# Minibinder design against the GW dipeptide domain-containing protein of Latilactobacillus sakei

Target sequence: MNETVTQRQNVSLKGHVNGGQSMYWLESKGLVNSGSMTIQLSNKKVTVTQWIKTSLNKEYYLATVDGKAIAWVPKDSFEKNELVVTQKDINLSGTITNGKATYWLTNVGMVSAH

Starting minibinder: MSKEEEKELNKAFKYLEKELKKRGLADKMTPEVKREGRKIVKEYAEKNNVKSFDSDFLYLLLLSQFHEMLEERKQ

Co-folded model of the target and the binder:
Amino acid sequence: MNETVTQRQNVSLKGHVNGGQSMYWLESKGLVNSGSMTIQLSNKKVTVTQWIKTSLNKEYYLATVDGKAIAWVPKDSFEKNELVVTQKDINLSGTITNGKATYWLTNVGMVSAH
Amino acid sequence: MSKEEEKELNKAFKYLEKELKKRGLADKMTPEVKREGRKIVKEYAEKNNVKSFDSDFLYLLLLSQFHEMLEERKQ
Repeated sequence: MNETVTQRQNVSLKGHVNGGQSMYWLESKGLVNSGSMTIQLSNKKVTVTQWIKTSLNKEYYLATVDGKAIAWVPKDSFEKNELVVTQKDINLSGTITNGKATYWLTNVGMVSAH
Repeated sequence: MSKEEEKELNKAFKYLEKELKKRGLADKMTPEVKREGRKIVKEYAEKNNVKSFDSDFLYLLLLSQFHEMLEERKQ
């Protein structure tokens, strides 16, 4: 029995992966182990284009490098790029909202500290 | 990725697919495909003096593309 996809969303994140975990491919029957480990991407700039949640309540990101989809990596193996934000920048952005959920500063500006 | 890197990647992929087909390994993803694919890509990279990608990353790229090709066939 394969771990199956229960939720799927397009996302756009940039960062890198840390090593030590398996990477997966997605088939119609669910996730399969690619036989490769996240260490193989640890020195690469990774763009994440999709997010899934699975039948085991696990979350994965689709890791791409140079526009090529490579494999699904565990969400906790991915570290988003961080931006430094000053107090002044936060106050200015806090008065401008887009009418949806309030974002911190800009579409590119905020990543939570881990 | 540069256009030159893309051409190099495409050539390597066609070579991998051809070699797997000769070995009867082009129809599904198996442990044997992974073992033989690693050998094929390493030999290709050495023979053709591929410098744009290290061989482990080239293998990962090409094997991922091969898997996607197989999944598209199941449509």

All structures and binding outcomes here come from computation, and none has been measured.

## Around the target's Trp25 and Glu27

Step 1, M1E + L60W + E71R, is predicted to impair binding severely. In the starting binder, Met1 lies against the target's Asp66 and Lys68, Leu60 against Met23, Leu41 and Ile70, and Glu71 beside Glu27. The variant has no reliable placement. Tryptophan may be too bulky for the leucine's site, but the three effects cannot be separated.

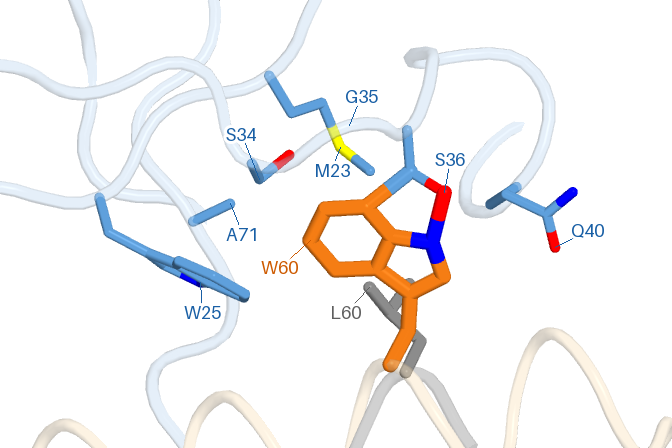
L60W near the target's Met23, Trp25 and Gln40, with the old side chain gray, the new one orange and target residues blue. Dashes in these pictures mark polar contacts in a single prediction; the discussion ignores those that don't recur across predictions.

With K34N + E71R + K74R, step 2 ranks far lower. The binder's Lys34, on helix 2, hydrogen-bonds to the target backbone at Asn33 and Ser34, while Lys74 only grazes Glu27. A shorter asparagine might not reach that backbone, though no dependable complex emerges to show this. Arg71 is also a suspect, being shared with step 1.

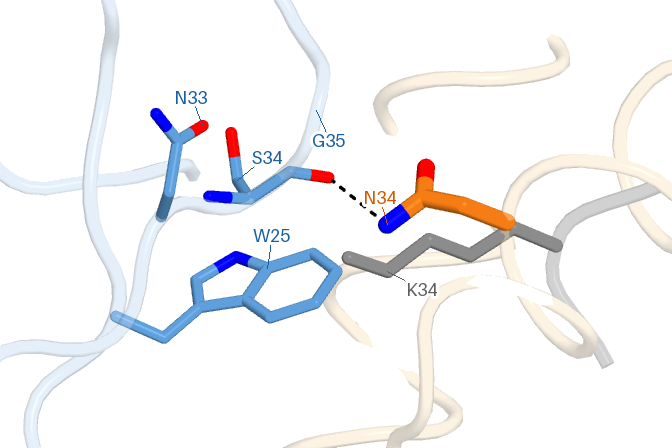
K34N beside the target's Trp25, Asn33, Ser34 and Gly35.

Step 3, E71Q alone, leaves predicted binding essentially unchanged. Glutamine keeps the contact with the target's Glu27 and removes the pairing of like charges, so that repulsion apparently costs little. The starting sequence remains the working design.

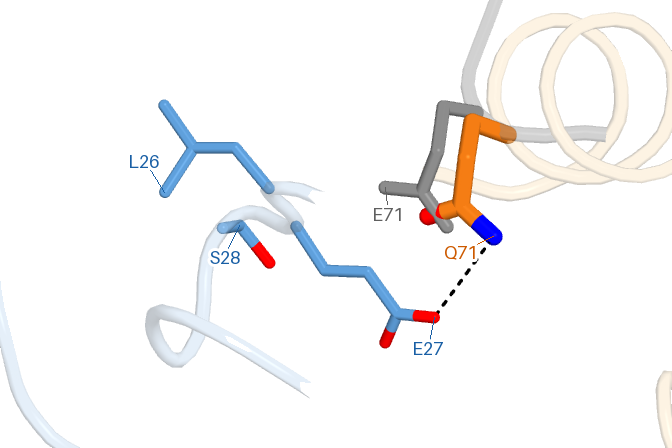
E71Q next to the target's Leu26, Glu27 and Ser28.

L63M, in step 4, ranks about level and is not kept. Methionine rests against the target's Trp25 as leucine did. Nearby, the binder's Ser64 trades its hydrogen bonds to Trp25 and the Ile70 backbone for simple contact with Trp25, and Lys34 loses its bond to Ser34. These bonds may contribute little.

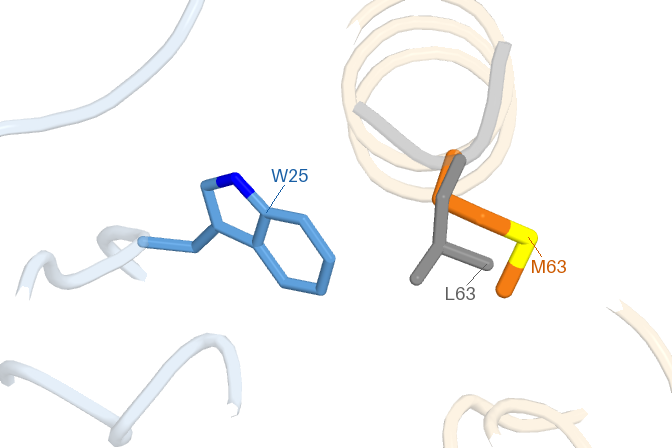
L63M with the target's Trp25.

## Helix 3 and the patch around the target's Ile70

The predicted effect of step 5, L9I + F57I + L61E, is strongly negative. The binder's Phe57 covers the target's Leu41, Lys44 and Val65, Leu61 meets Lys68 and Ile70, and Leu9 just brushes Lys68. The variant cannot be placed with confidence. Removing a ring and putting a charge beside Ile70 plausibly spoils a largely hydrophobic contact.

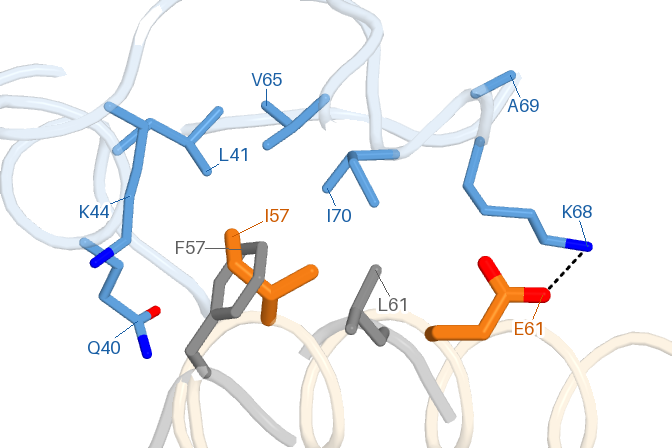
F57I + L61E facing the target's Leu41, Lys44, Val65, Lys68 and Ile70.

Step 6 tries F57M + L60I + L61K and is expected to give a much weaker binder. Its position on the target is again uncertain. All three original side chains sit on the patch formed by the target's Leu41, Val65 and Ile70. Lys61 would also bring positive charge near Lys68, though altered shape at the other two positions could matter as much.

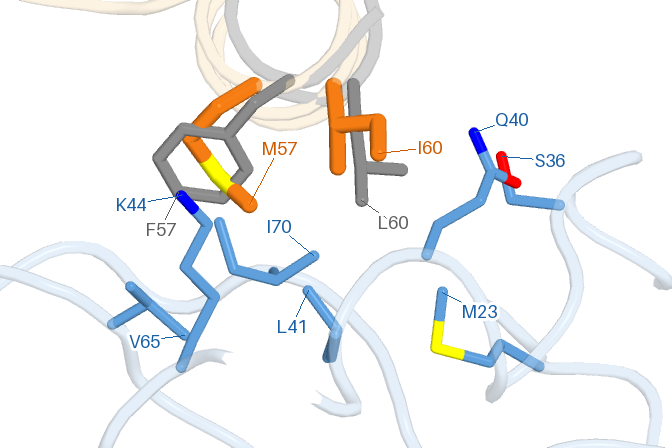
F57M + L60I near the target's Met23, Leu41, Val65 and Ile70.

With S64A in step 7, the modelled interface improves. Alanine gives up the serine's hydrogen bonds to the target's Trp25 and Ile70 backbone but still touches Ile70. A methyl group probably suits this nonpolar spot better than a hydroxyl, which is costly to strip of water, and alanine also favors helix. This becomes the working design.

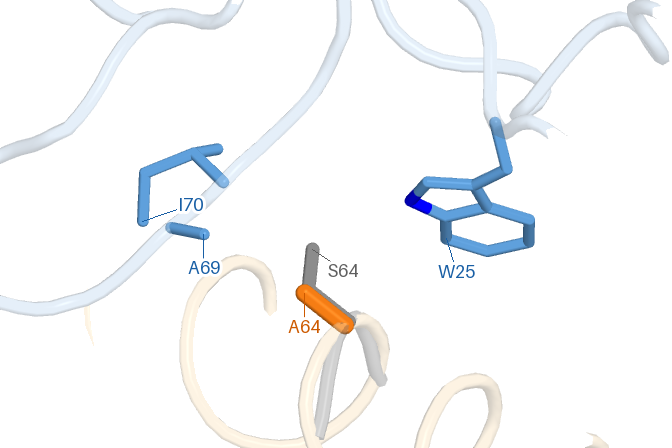
S64A beside the target's Trp25, Ala69 and Ile70.

Step 8, M1N + H67Y + E71N, ranks far below the new working design. The binder's His67 lies against the target's Trp25 and hydrogen-bonds to Glu27, an arrangement the longer tyrosine may not reproduce. Met1's contacts with Asp66 and Lys68 and Glu71's with Glu27 are also at stake. With no trustworthy binding mode, the cause stays open.

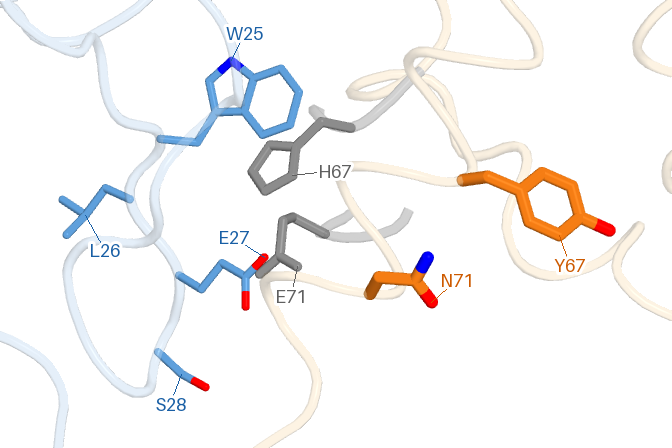
H67Y + E71N laid onto the earlier design's pose, near the target's Trp25 and Glu27.

In step 9, L60V + L61Q + E71K is predicted to impair binding heavily, and the variant finds no convincing position. Valine would shorten the binder's reach toward the target's Leu41, and glutamine would put a polar group against Ile70. Lys71 could in principle pair with Glu27, but any such benefit fails to rescue the combination.

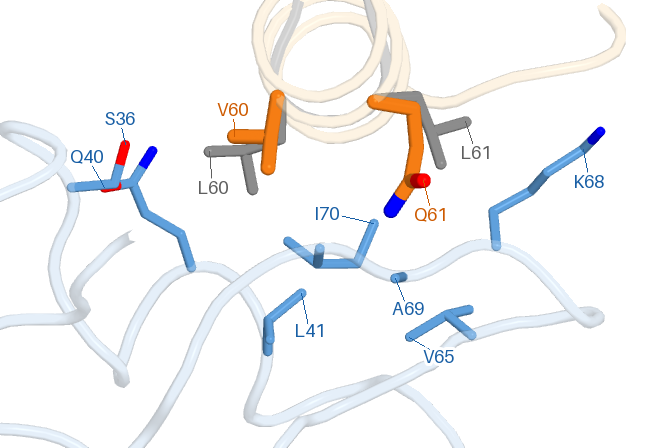
L60V + L61Q laid onto the earlier design's pose, near the target's Leu41, Lys68 and Ile70.

## Helix 1 and the interface edges

Step 10, K18E + L63M + E71Q, ranks higher and is carried forward. Binder position 18 makes no lasting target contact with either side chain. Met63 stays on the target's Trp25, Gln71 removes the like charge beside Glu27, and the binder's Lys34 settles against Ser34. L63M and E71Q were each neutral before Ala64 was present, so the gain could come from K18E, the combination or the new background.

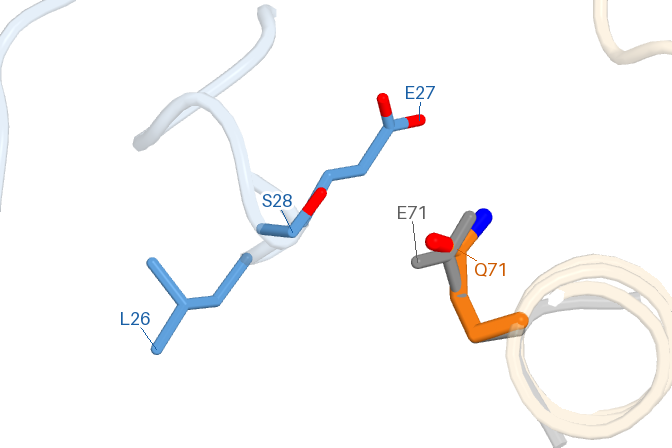
E71Q beside the target's Leu26, Glu27 and Ser28.

The predicted effect of E5K + L16F + M29I, step 11, is positive, and all three join the working design. The binder's Glu5 had no steady partner, whereas Lys5 forms a salt bridge with the target's Asp66, which also gains a backbone hydrogen bond from Met1. Ile29 takes over methionine's contact with Trp25, and position 16 stays off the target. Lys34 loses its bond to Asn33 and its packing against Ser34. The new charge pair is an appealing explanation, but it is not tested alone.

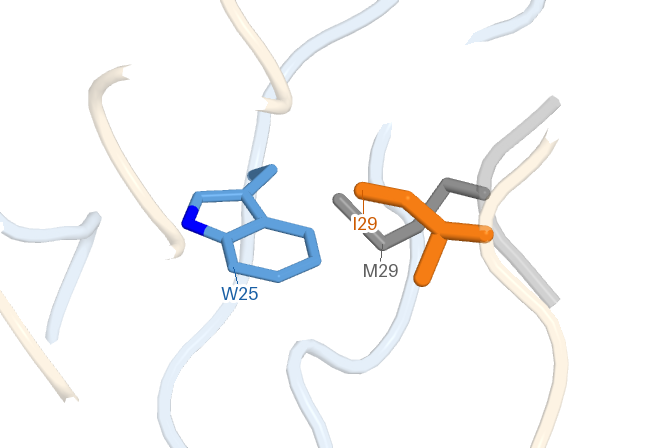
M29I against the target's Trp25.

Step 12 makes the single substitution E6D, and the modelled interface deteriorates sharply. The binder's Glu6 forms a salt bridge with the target's Lys68, which Asp6 does not. Met1 also loses its hold on Asp66 and Lys68, and new contacts from the binder's Arg23 and Tyr44 do not compensate. The charge is unchanged, so the extra reach of glutamate seems to matter.

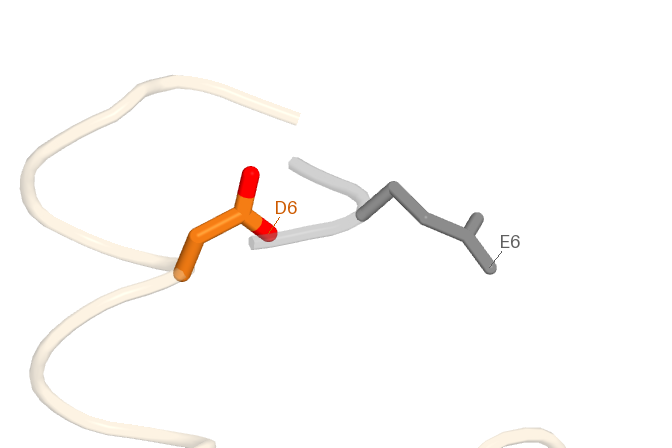
E6D, with the old binder laid onto the new pose and no target residue close enough to be drawn.

## The target-facing sides of helices 2 and 3

H67K, step 13, is expected to make a far weaker binder. Lysine still touches the target's Trp25 but loses histidine's packing and hydrogen bond with Glu27. The binder shifts, its Lys34 pairs with Glu27 instead, and the salt bridges from Lys5 and Glu6 break. A flexible positive side chain appears to be a poor replacement for the compact polar ring.

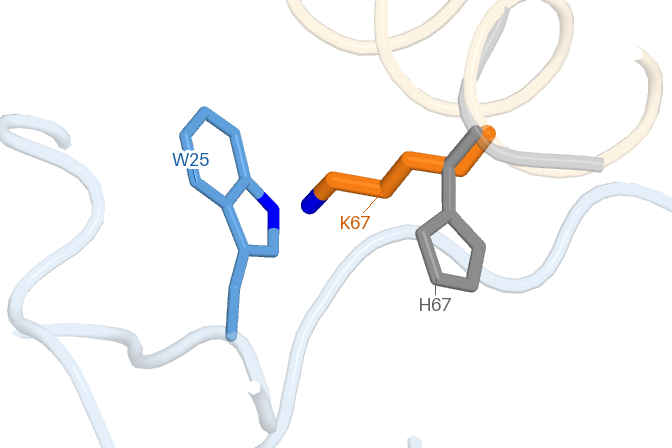
H67K by the target's Trp25, with the old binder laid onto the new pose.

Step 14, R38A, ranks much lower. The binder's Arg38 only skims the target's Gly35 and Ser36, and alanine makes no steady contact. Yet the binder moves, and Met1 comes away from Asp66 and Lys68. The arginine's slight contacts do not explain so large an effect.

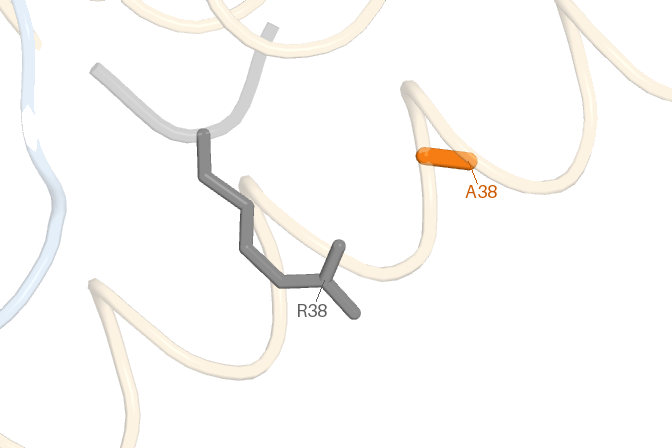
R38A, with the old binder laid onto the new pose and no target residue near enough to be drawn.

For step 15, E6D + L60M + L61Q, the predicted effect is strongly negative. The binder's Asp6 hardly reaches the target's Lys68. Met60 keeps Gln40 and Leu41 and adds Ser36, but leaves Met23 and Ile70, while Gln61 loses Lys68 and only grazes Ile70. The salt bridge from the binder's Asp54 to Lys44 also disappears. Uncovering Ile70 looks unfavorable, but E6D alone already causes a large drop.

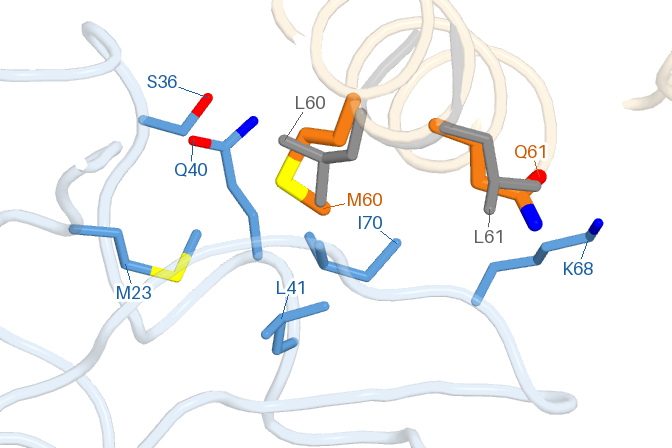
L60M + L61Q among the target's Met23, Ser36, Gln40, Leu41, Lys68 and Ile70.

Step 16, H67F, is predicted to impair binding greatly. Phenylalanine still contacts the target's Trp25 and Glu27 but cannot hydrogen-bond to the latter. The binder is displaced, and Met1 again parts from Asp66 and Lys68. Taken with the lysine and tyrosine variants, this suggests that the site needs histidine's particular size and hydrogen-bond geometry.

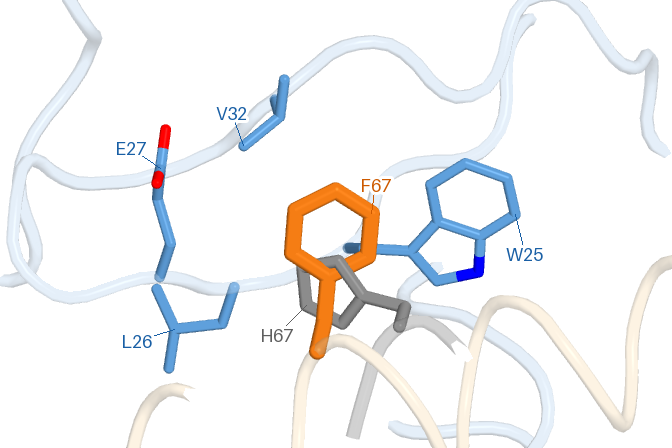
H67F near the target's Trp25, Leu26, Glu27 and Val32.

## The complex as a whole

The best design is the one from step 11, carrying E5K + L16F + K18E + M29I + L63M + S64A + E71Q. It ranks far above the start, and its interface is predicted with confidence.

Final sequence: MSKEKEKELNKAFKYFEEELKKRGLADKITPEVKREGRKIVKEYAEKNNVKSFDSDFLYLLLMAQFHEMLQERKQ

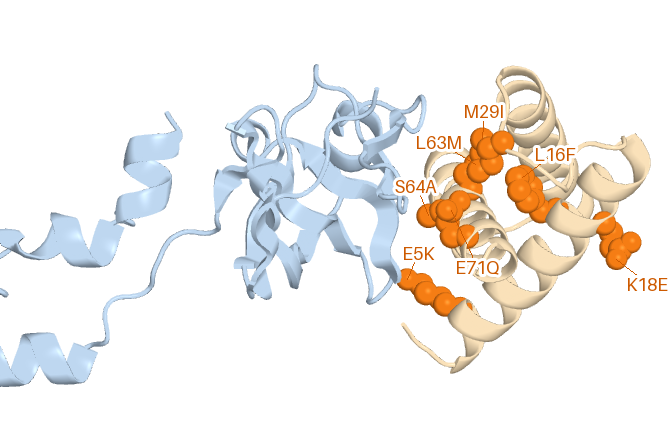
The final complex, with the target pale blue, the binder pale orange and side chains that differ from the start as orange spheres.

The predictions favor a nonpolar face on binder helix 3, with Phe57, Leu60, Leu61 and a small Ala64 covering the target's Met23, Leu41, Val65 and Ile70. Every variant altering 57, 60 or 61 ranks far lower, including those with polar or charged residues at 61, although each carries several substitutions.

At the target's Trp25, the favored design offers hydrophobic side chains from binder positions 29 and 63, the latter accepting leucine or methionine. His67 spans Trp25 and Glu27, and neither lysine nor phenylalanine replaces it. Glutamine or glutamate serves at 71, while arginine, lysine and asparagine appear there only in poorly ranked combinations.

At the edges, the modelled interface uses complementary charges: binder Lys5, Glu6 and Asp54 pair with target Asp66, Lys68 and Lys44, respectively. The binder's Met1 lies against Asp66 and Lys68, and its Lys34 bonds to the Ser34 backbone. The predictions argue against shortening Glu6, and against trimming Arg38 to alanine, however slight its contact looks.